Engineer: The target is an archaeal ribbon-helix-helix protein of the CopG family: MGEVMVARDKSIDKVLDRMKKSGFNEESAIKEIINLGIQNYVSELYSDGEITIREAAEILQLSFRQTAELLEKEVGGNVRLEEEKRALDLARRLAERSY

The starting binder is a nanobody: QVQLVESGGGLVQPGGSLRLSCAASGSTSVFFTMGWYRQAPGKQRELVAHIFLAGSITYADSVKGRFTISRDNAKNTVYLQMNSLKPEDTAVYYCNEVGYGDILAILAGGDGYGSWGQGTQVTVSS

Predicted complex (target, then binder):
């Protein structure tokens, strides 16, 4: 498989520039951004009870043990951030409903 | 915190081979993106290879076909097999781990390169 193909816009270019300054090459930066998105999405689905740990492992292409450790660390280590994210999301939804 | 310990460096003739190892330990048993960088005297540190948690791999163009990165998640160890070594490969080789929080810090404009080992010298000379 050759180079990862991603549509470019100014936002993507700025993110890539920051990652290249930190030592990534372009291919590595694109792969890392996509991997981040997948991991973040899977963590949210798992935290919300939408998928099982087995489904998470299949999506992440990790063993059950690796997935359990990853998700336990991500959820447990970020409980404070998770609560803040949920609080902000609730406030946004309530503000939208005021219309 | 992540601690990284490199080994396997040394002196080798052109055309020779070396295998570097990097053992990771710390507060987590799951290490996200791991990789190797190198720095020759008077030059900036440059990427050699990344290996992602799920096994995807990226190489610098200068090492493709000659170097192979792999990881053993059971041992939390990353390897760099270096074949067909050239004098230009002479450098200190550093192991690196970049986690989720480190990527967020980079995107926020910080200096988050993640965690680094102390380096291992590779010298390719006749």
């Amino acid at each position: 498989m050759g180079e990862v193909m991603v549509a470019r816009d100014k936002s993507i270019d700025k993110v890539l520039d920051r990652m290249k300054k930190s030592g990534f090459n372009e291919e590595s930066a694109i792969k890392e951004i996509i991997n981040l998105g997948i991991q973040n999405y899977v963590s949210e689905l798992y935290s919300d009870g939408e998928i099982t740990i087995r489904e998470a492992a299949e999506i992440l292409q990790l063993s059950f043990r690796q997935t359990a450790e990853l998700l336990e660390k991500e959820v447990g280590g970020n409980v404070r951030l998770e609560e803040e994210k949920r609080a902000l999301d609730l406030a946004r939804r309530l503000a939208e409903r005021s219309y | 915190q992540v601690q990284l310990v490199e080994s396997g460096g040394g002196l080798v003739q052109p055309g020779g081979s070396l295998r570097l190892s990097c053992a990771a330990s710390g507060s987590t048993s799951v290490f996200f993106t791991m990789g190797w960088y190198r720095q020759a005297p008077g030059k900036q540190r440059e990427l050699v290879a990344h290996i992602f948690l799920a096994g995807s791999i990226t190489y610098a163009d200068s090492v493709k076909g000659r170097f192979t990165i792999s990881r053993d998640n059971a041992k939390n160890t990353v390897y760099l097999q270096m074949n067909s070594l050239k004098p230009e490969d002479t450098a200190v080789y550093y192991c690196n781990e970049v986690g989720y929080g480190d990527i967020l810090a980079i995107l926020a404009g910080g200096d988050g390169y993640g965690s680094w080992g102390q380096g291992t010298q590779v010298t390719v000379s006749s």

Where do they meet?

Analyst: On a mostly helical surface. The binder's CDR3 loop covers a hydrophobic patch around target M19, F24 and L36. CDR2 lies against target S28, K31 and E32, while CDR1 reaches target E69 and L70. Numbering runs sequentially along each chain, without an antibody scheme. All structures and outcomes here are computed predictions, not measurements.

Engineer: What does F52→T + I106→L do?

Analyst: It scores below the parent, meaning the best design so far. In CDR2, F52 rests against target S28, K31 and E32, and in CDR3, I106 meets target R18, M19 and S22. The variant has no reliable pose, so either losing the ring or changing the branching could be responsible.

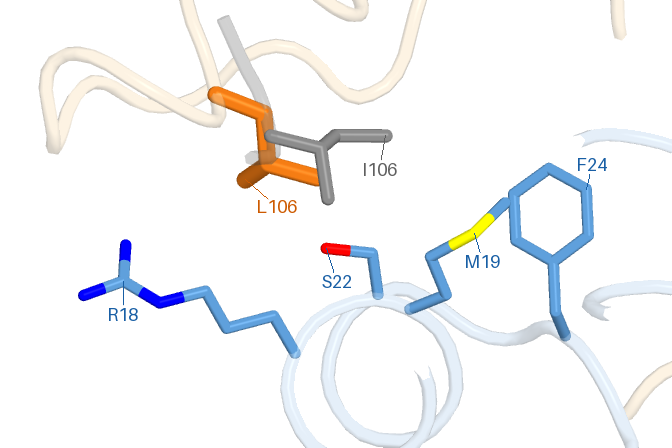
I106→L overlaid on the parent's pose, with the old side chain gray, the new one orange, and target R18, M19, S22 and F24 blue. The close-ups each come from a single predicted structure, whose polar contacts are dashed; a bond that most other predictions lack is treated as absent in the text.

Engineer: And Y100→Q + I106→W, both in CDR3?

Analyst: Predicted affinity is lower. The parent's Y100 lies on target L36 and hydrogen-bonds to N40. Glutamine gives up the ring, and tryptophan may crowd the space isoleucine fills, but the variant cannot be placed confidently.

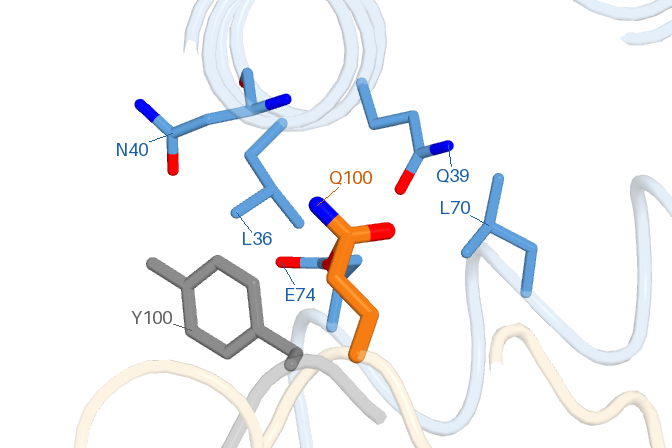
Y100→Q beside target L36, Q39 and N40.

Engineer: What about L104→I alone?

Analyst: It scores about level with the parent, which stays. This CDR3 leucine has no consistent contact, and isoleucine only grazes target L36 and A87. Binder Y100 gains packing against target E84, without evident benefit.

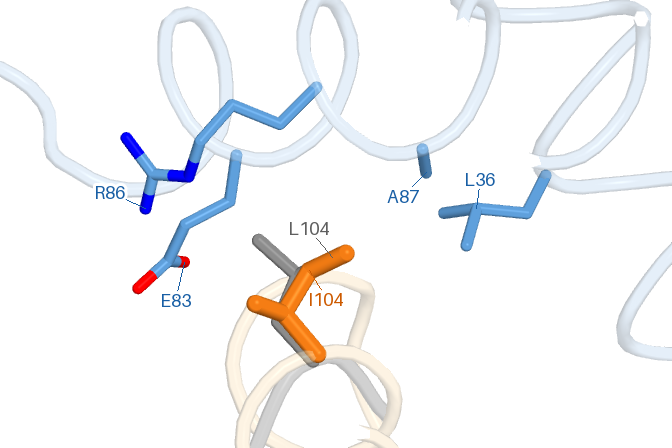
L104→I near target L36 and A87.

Engineer: How does T58→Y fare in CDR2?

Analyst: It scores below the parent. Threonine sits against target E27 and S28. A bulky ring may not fit so close to that helix, though there is no dependable pose to confirm it.

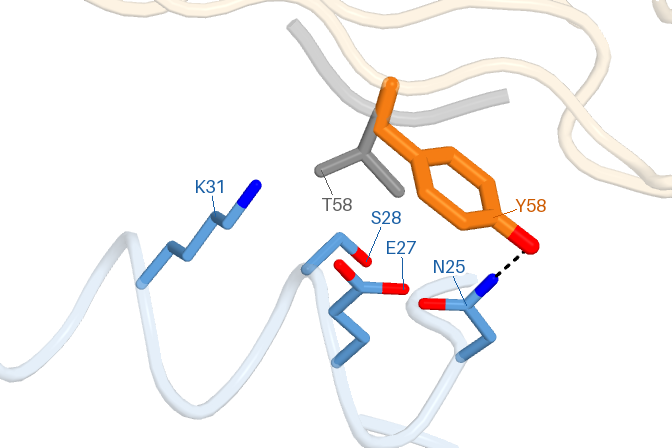
T58→Y beside target E27, S28 and K31.

Engineer: And H50→F + I106→L?

Analyst: The pair lowers predicted affinity. H50 in CDR2 touches target F24 and hydrogen-bonds to S28, a bond phenylalanine's side chain cannot make. The pose is uncertain, however, and I106→L could also contribute.

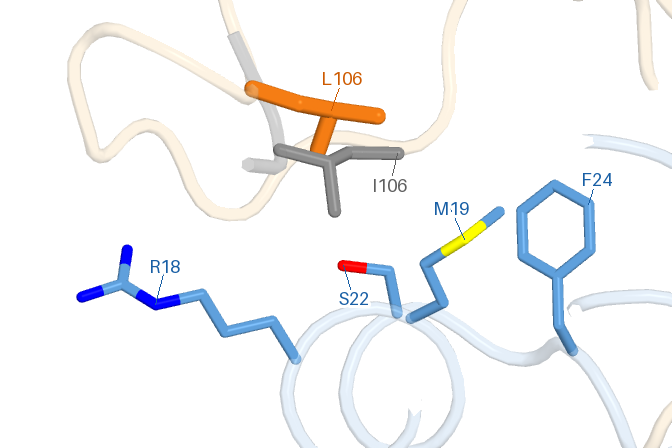
I106→L overlaid on the parent's pose, by target R18, M19 and S22.

Engineer: What happens with V30→N in CDR1?

Analyst: Predicted affinity drops. Valine leans on target E69, and the variant's placement is unresolved. Even glutamate has a nonpolar stretch, which may suit valine better than a polar amide.

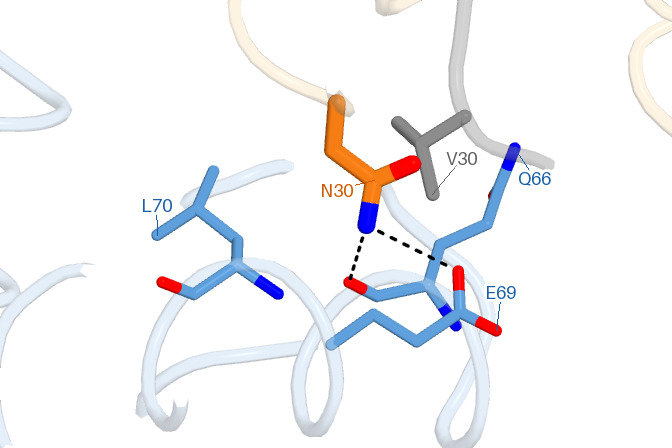
V30→N near target Q66, E69 and L70.

Engineer: How about Y100→L + A108→D?

Analyst: This variant scores below the parent and lacks a trustworthy pose. Leucine cannot reproduce Y100's hydrogen bond to target N40. A108 in CDR3 only brushes target R18, and any attraction between aspartate and that arginine is apparently too little to help the pair.

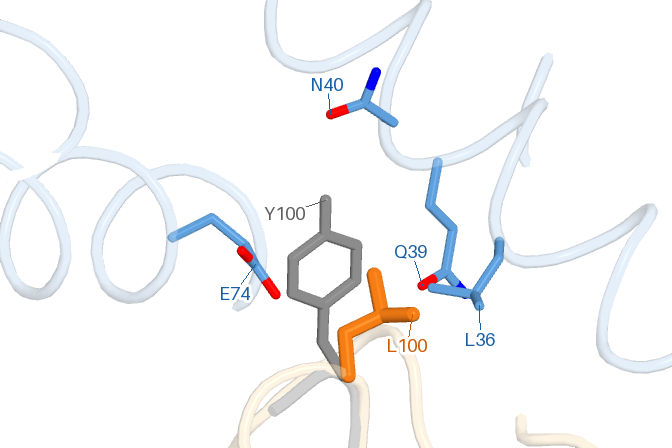
Y100→L overlaid on the parent's pose, by target L36, Q39 and N40.

Engineer: And F52→Y + L53→S, neighbours in CDR2?

Analyst: Predicted affinity is lower. Tyrosine adds a hydroxyl to the ring lying on target S28, K31 and E32, while serine removes the hydrophobic side chain that meets target L62. Without a settled pose, either remains a plausible cause.

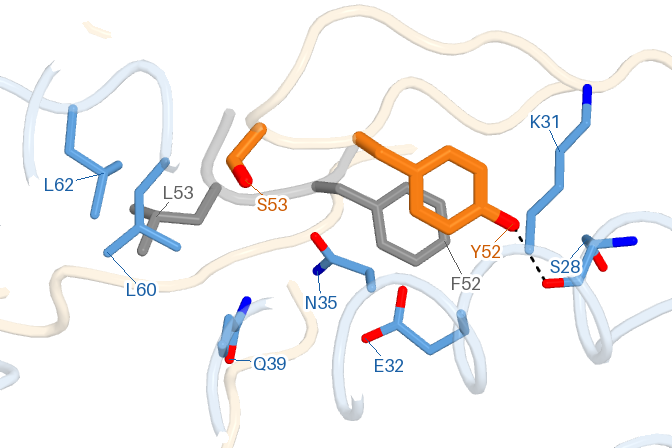
F52→Y + L53→S with target S28, K31, E32 and L62.

Engineer: What does V30→A + Y59→P give?

Analyst: A score below the parent's, with no clear placement. Alanine offers target E69 less surface than valine does. Y59 in CDR2 hardly reaches target N25, but proline could distort the binder's backbone there.

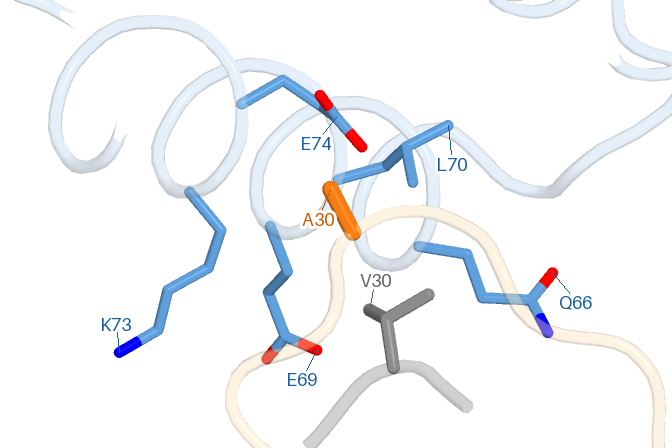
V30→A overlaid on the parent's pose, near target Q66, E69 and L70.

Engineer: And L53→T + S56→N?

Analyst: Predicted affinity falls, and the new contacts are uncertain. S56 in CDR2 only skims target K31, whereas L53 packs against target L62. Both variants that make position 53 small and polar lose, hinting that leucine matters, although neither isolates it.

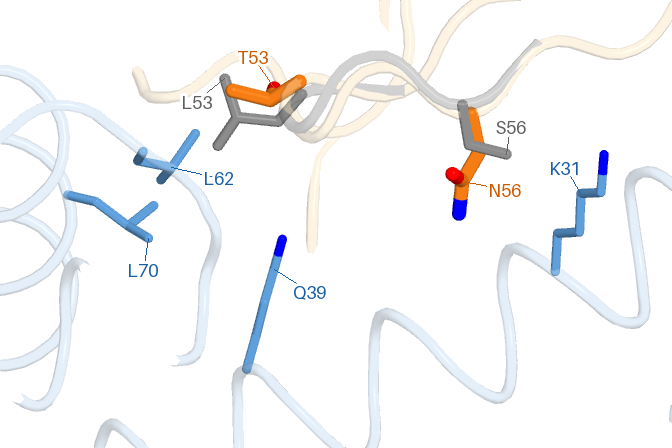
L53→T + S56→N overlaid on the parent's pose, with target K31, L62 and L70.

Engineer: What about V98→K + L104→I in CDR3?

Analyst: It scores above the parent and replaces it. Valine scarcely reaches target F24, but lysine packs against it, probably using its long hydrocarbon stem. I104 now rests on target L36 and E84. In the binder's framework, L47 gains contact with target F24, and K64 forms a salt bridge with target E27. Since L104→I alone is neutral, the gain seems to need K98, by itself or in combination.

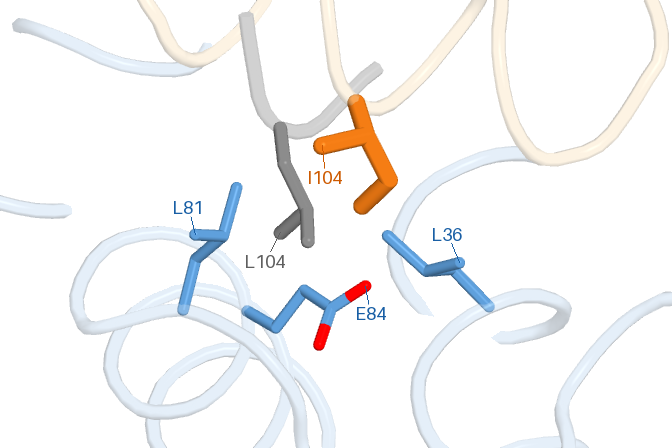
L104→I beside target L36, L81 and E84.

Engineer: On that parent, what does Y100→Q + A108→L do?

Analyst: Predicted affinity is essentially unchanged, so the parent stays. Tyrosine contacts target L36 and V75; glutamine keeps L36 and hydrogen-bonds to target Q39. Binder position 108 remains marginal, and the new L47 and K64 contacts disappear. The ring at 100 looks dispensable in this setting.

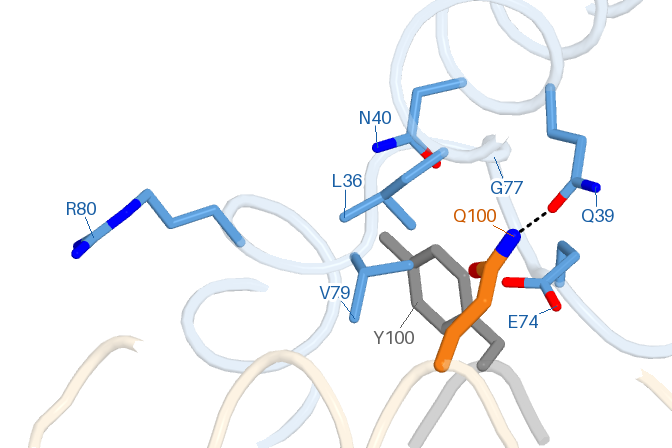
Y100→Q among target L36, Q39, N40 and E74.

Engineer: And Y100→K + I106→R?

Analyst: It scores far below the parent, with no credible pose. Positive charges replace side chains that pack on target L36 and V75, and on target R18, M19 and S22. Burying those charges may be costly, and target R18 could repel the arginine.

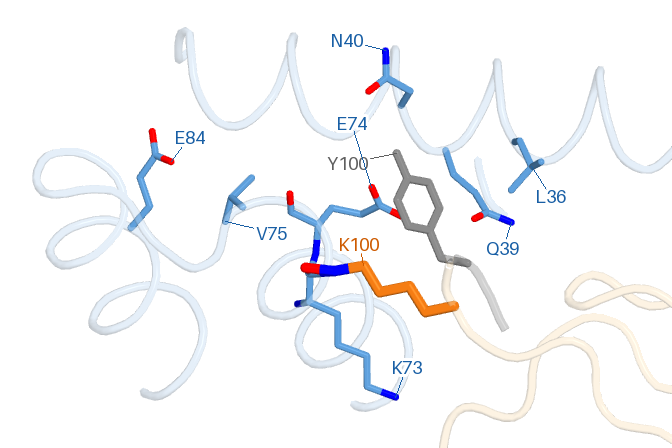
Y100→K near target L36, E74 and V75.

Engineer: How does T33→P + F52→T fare?

Analyst: Predicted affinity is much lower. Proline removes the CDR1 threonine that hydrogen-bonds to target E32, and the other substitution strips the ring from target S28, K31 and E32. The pose is unresolved, but disturbing two contacts on one helix may explain the loss.

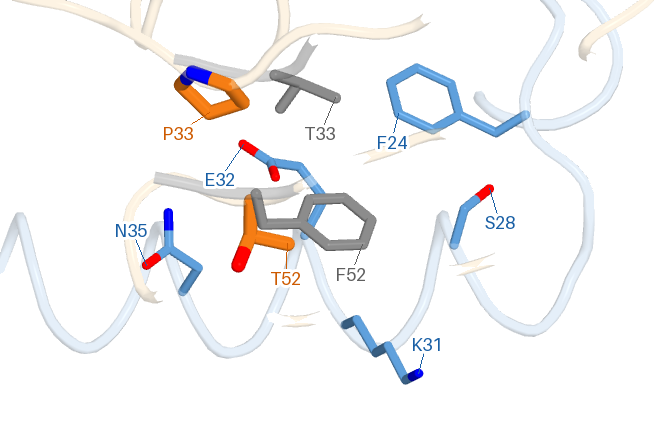
T33→P + F52→T with target S28, K31 and E32.

Engineer: What about L107→M in CDR3?

Analyst: It scores far above the parent and is carried forward. Leucine packs on target M19, while methionine reaches target V15, I33, L36 and A87 and keeps the backbone hydrogen bond to R18. Its flexible, unbranched chain seems to thread further between the helices. Binder A108 also settles against target E83 and E84, although CDR1 loses contacts with target Q66.

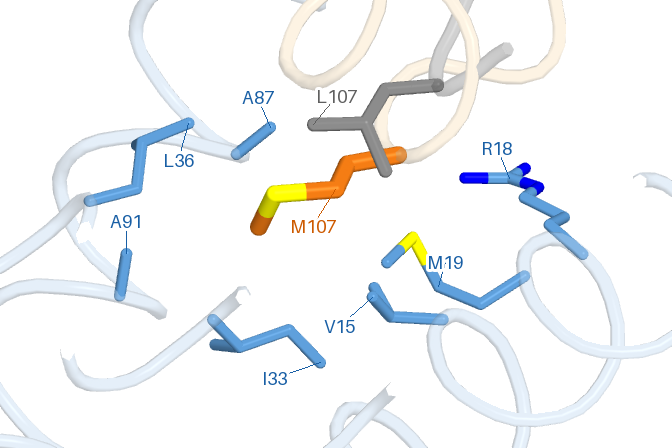
L107→M among target V15, M19, I33, L36 and A87.

Engineer: And Y59→L + A105→R?

Analyst: Predicted affinity is higher, making this the parent. Before and after, position 59 only grazes target N25, as CDR3 position 105 does target E84, so no salt bridge is evident. Binder M107 gains target M19, while hydrogen bonds to target K31 and N40 go. These contacts do not explain the improvement.

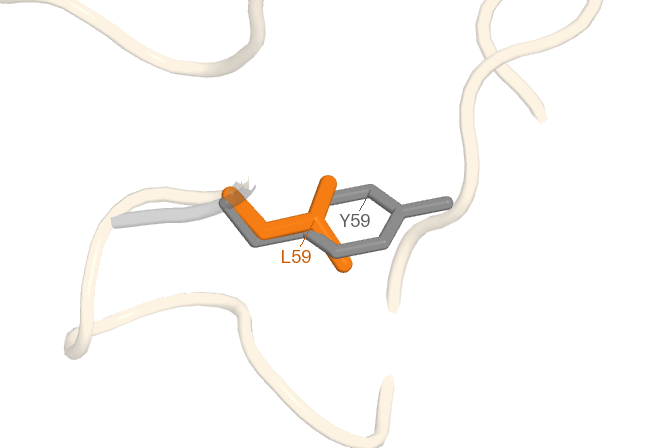
Y59→L, with no target residue close enough to draw.

Engineer: What does A54→M + I103→F do?

Analyst: It scores far below the parent. In CDR2, methionine turns a marginal position into one packing on target N35, I38 and L60. In CDR3, I103 contacts target F24, E32 and L36; phenylalanine keeps L36 and adds M19 but leaves the other two. Binder F32 also loses target E32, and binder L53 loses target L70. Extra bulk at either position may shift the interface.

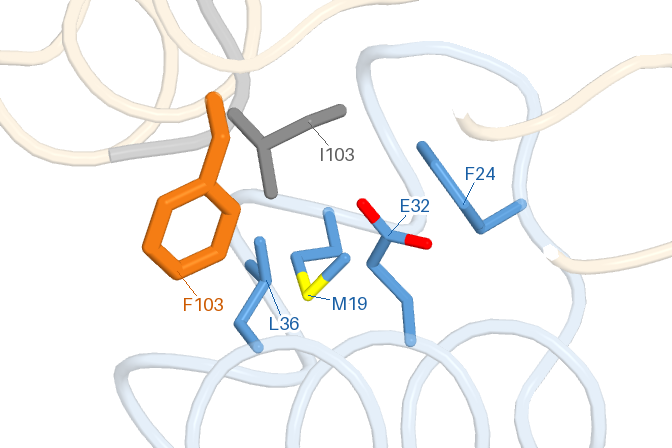
I103→F beside target M19, F24, E32 and L36.

Engineer: Which design is best overall?

Analyst: The one carrying Y59→L + V98→K + L104→I + A105→R + L107→M. It scores far above the start and has a confidently predicted interface: QVQLVESGGGLVQPGGSLRLSCAASGSTSVFFTMGWYRQAPGKQRELVAHIFLAGSITLADSVKGRFTISRDNAKNTVYLQMNSLKPEDTAVYYCNEKGYGDIIRIMAGGDGYGSWGQGTQVTVSS

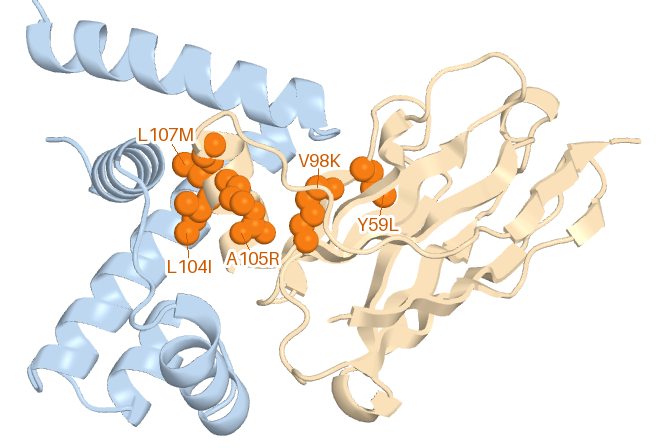
The final complex, with the target pale blue, the binder pale orange, and side chains that differ from the start as orange spheres.

Engineer: So what does this target want from a binder?

Analyst: The predictions favor a CDR3 that fits closely into the hydrophobic patch. The clearest evidence is for flexible methionine at 107, reaching target V15, I33 and A87. Alongside it sit a long side chain at 98 against target F24, and isoleucines at 103, 104 and 106. Position 100 can accept glutamine in at least one setting.

In the other loops, they favor keeping aromatic F52, hydrophobic V30 and L53, compact T58, and the hydrogen bonds from T33 and H50 to target E32 and S28. They argue against tyrosine at 58 and asparagine at 30. With less certainty, since these substitutions come in pairs, they also disfavor replacing I106, prolines at 33 or 59, positive charges at 100 and 106 together, and added bulk at 54 and 103 together.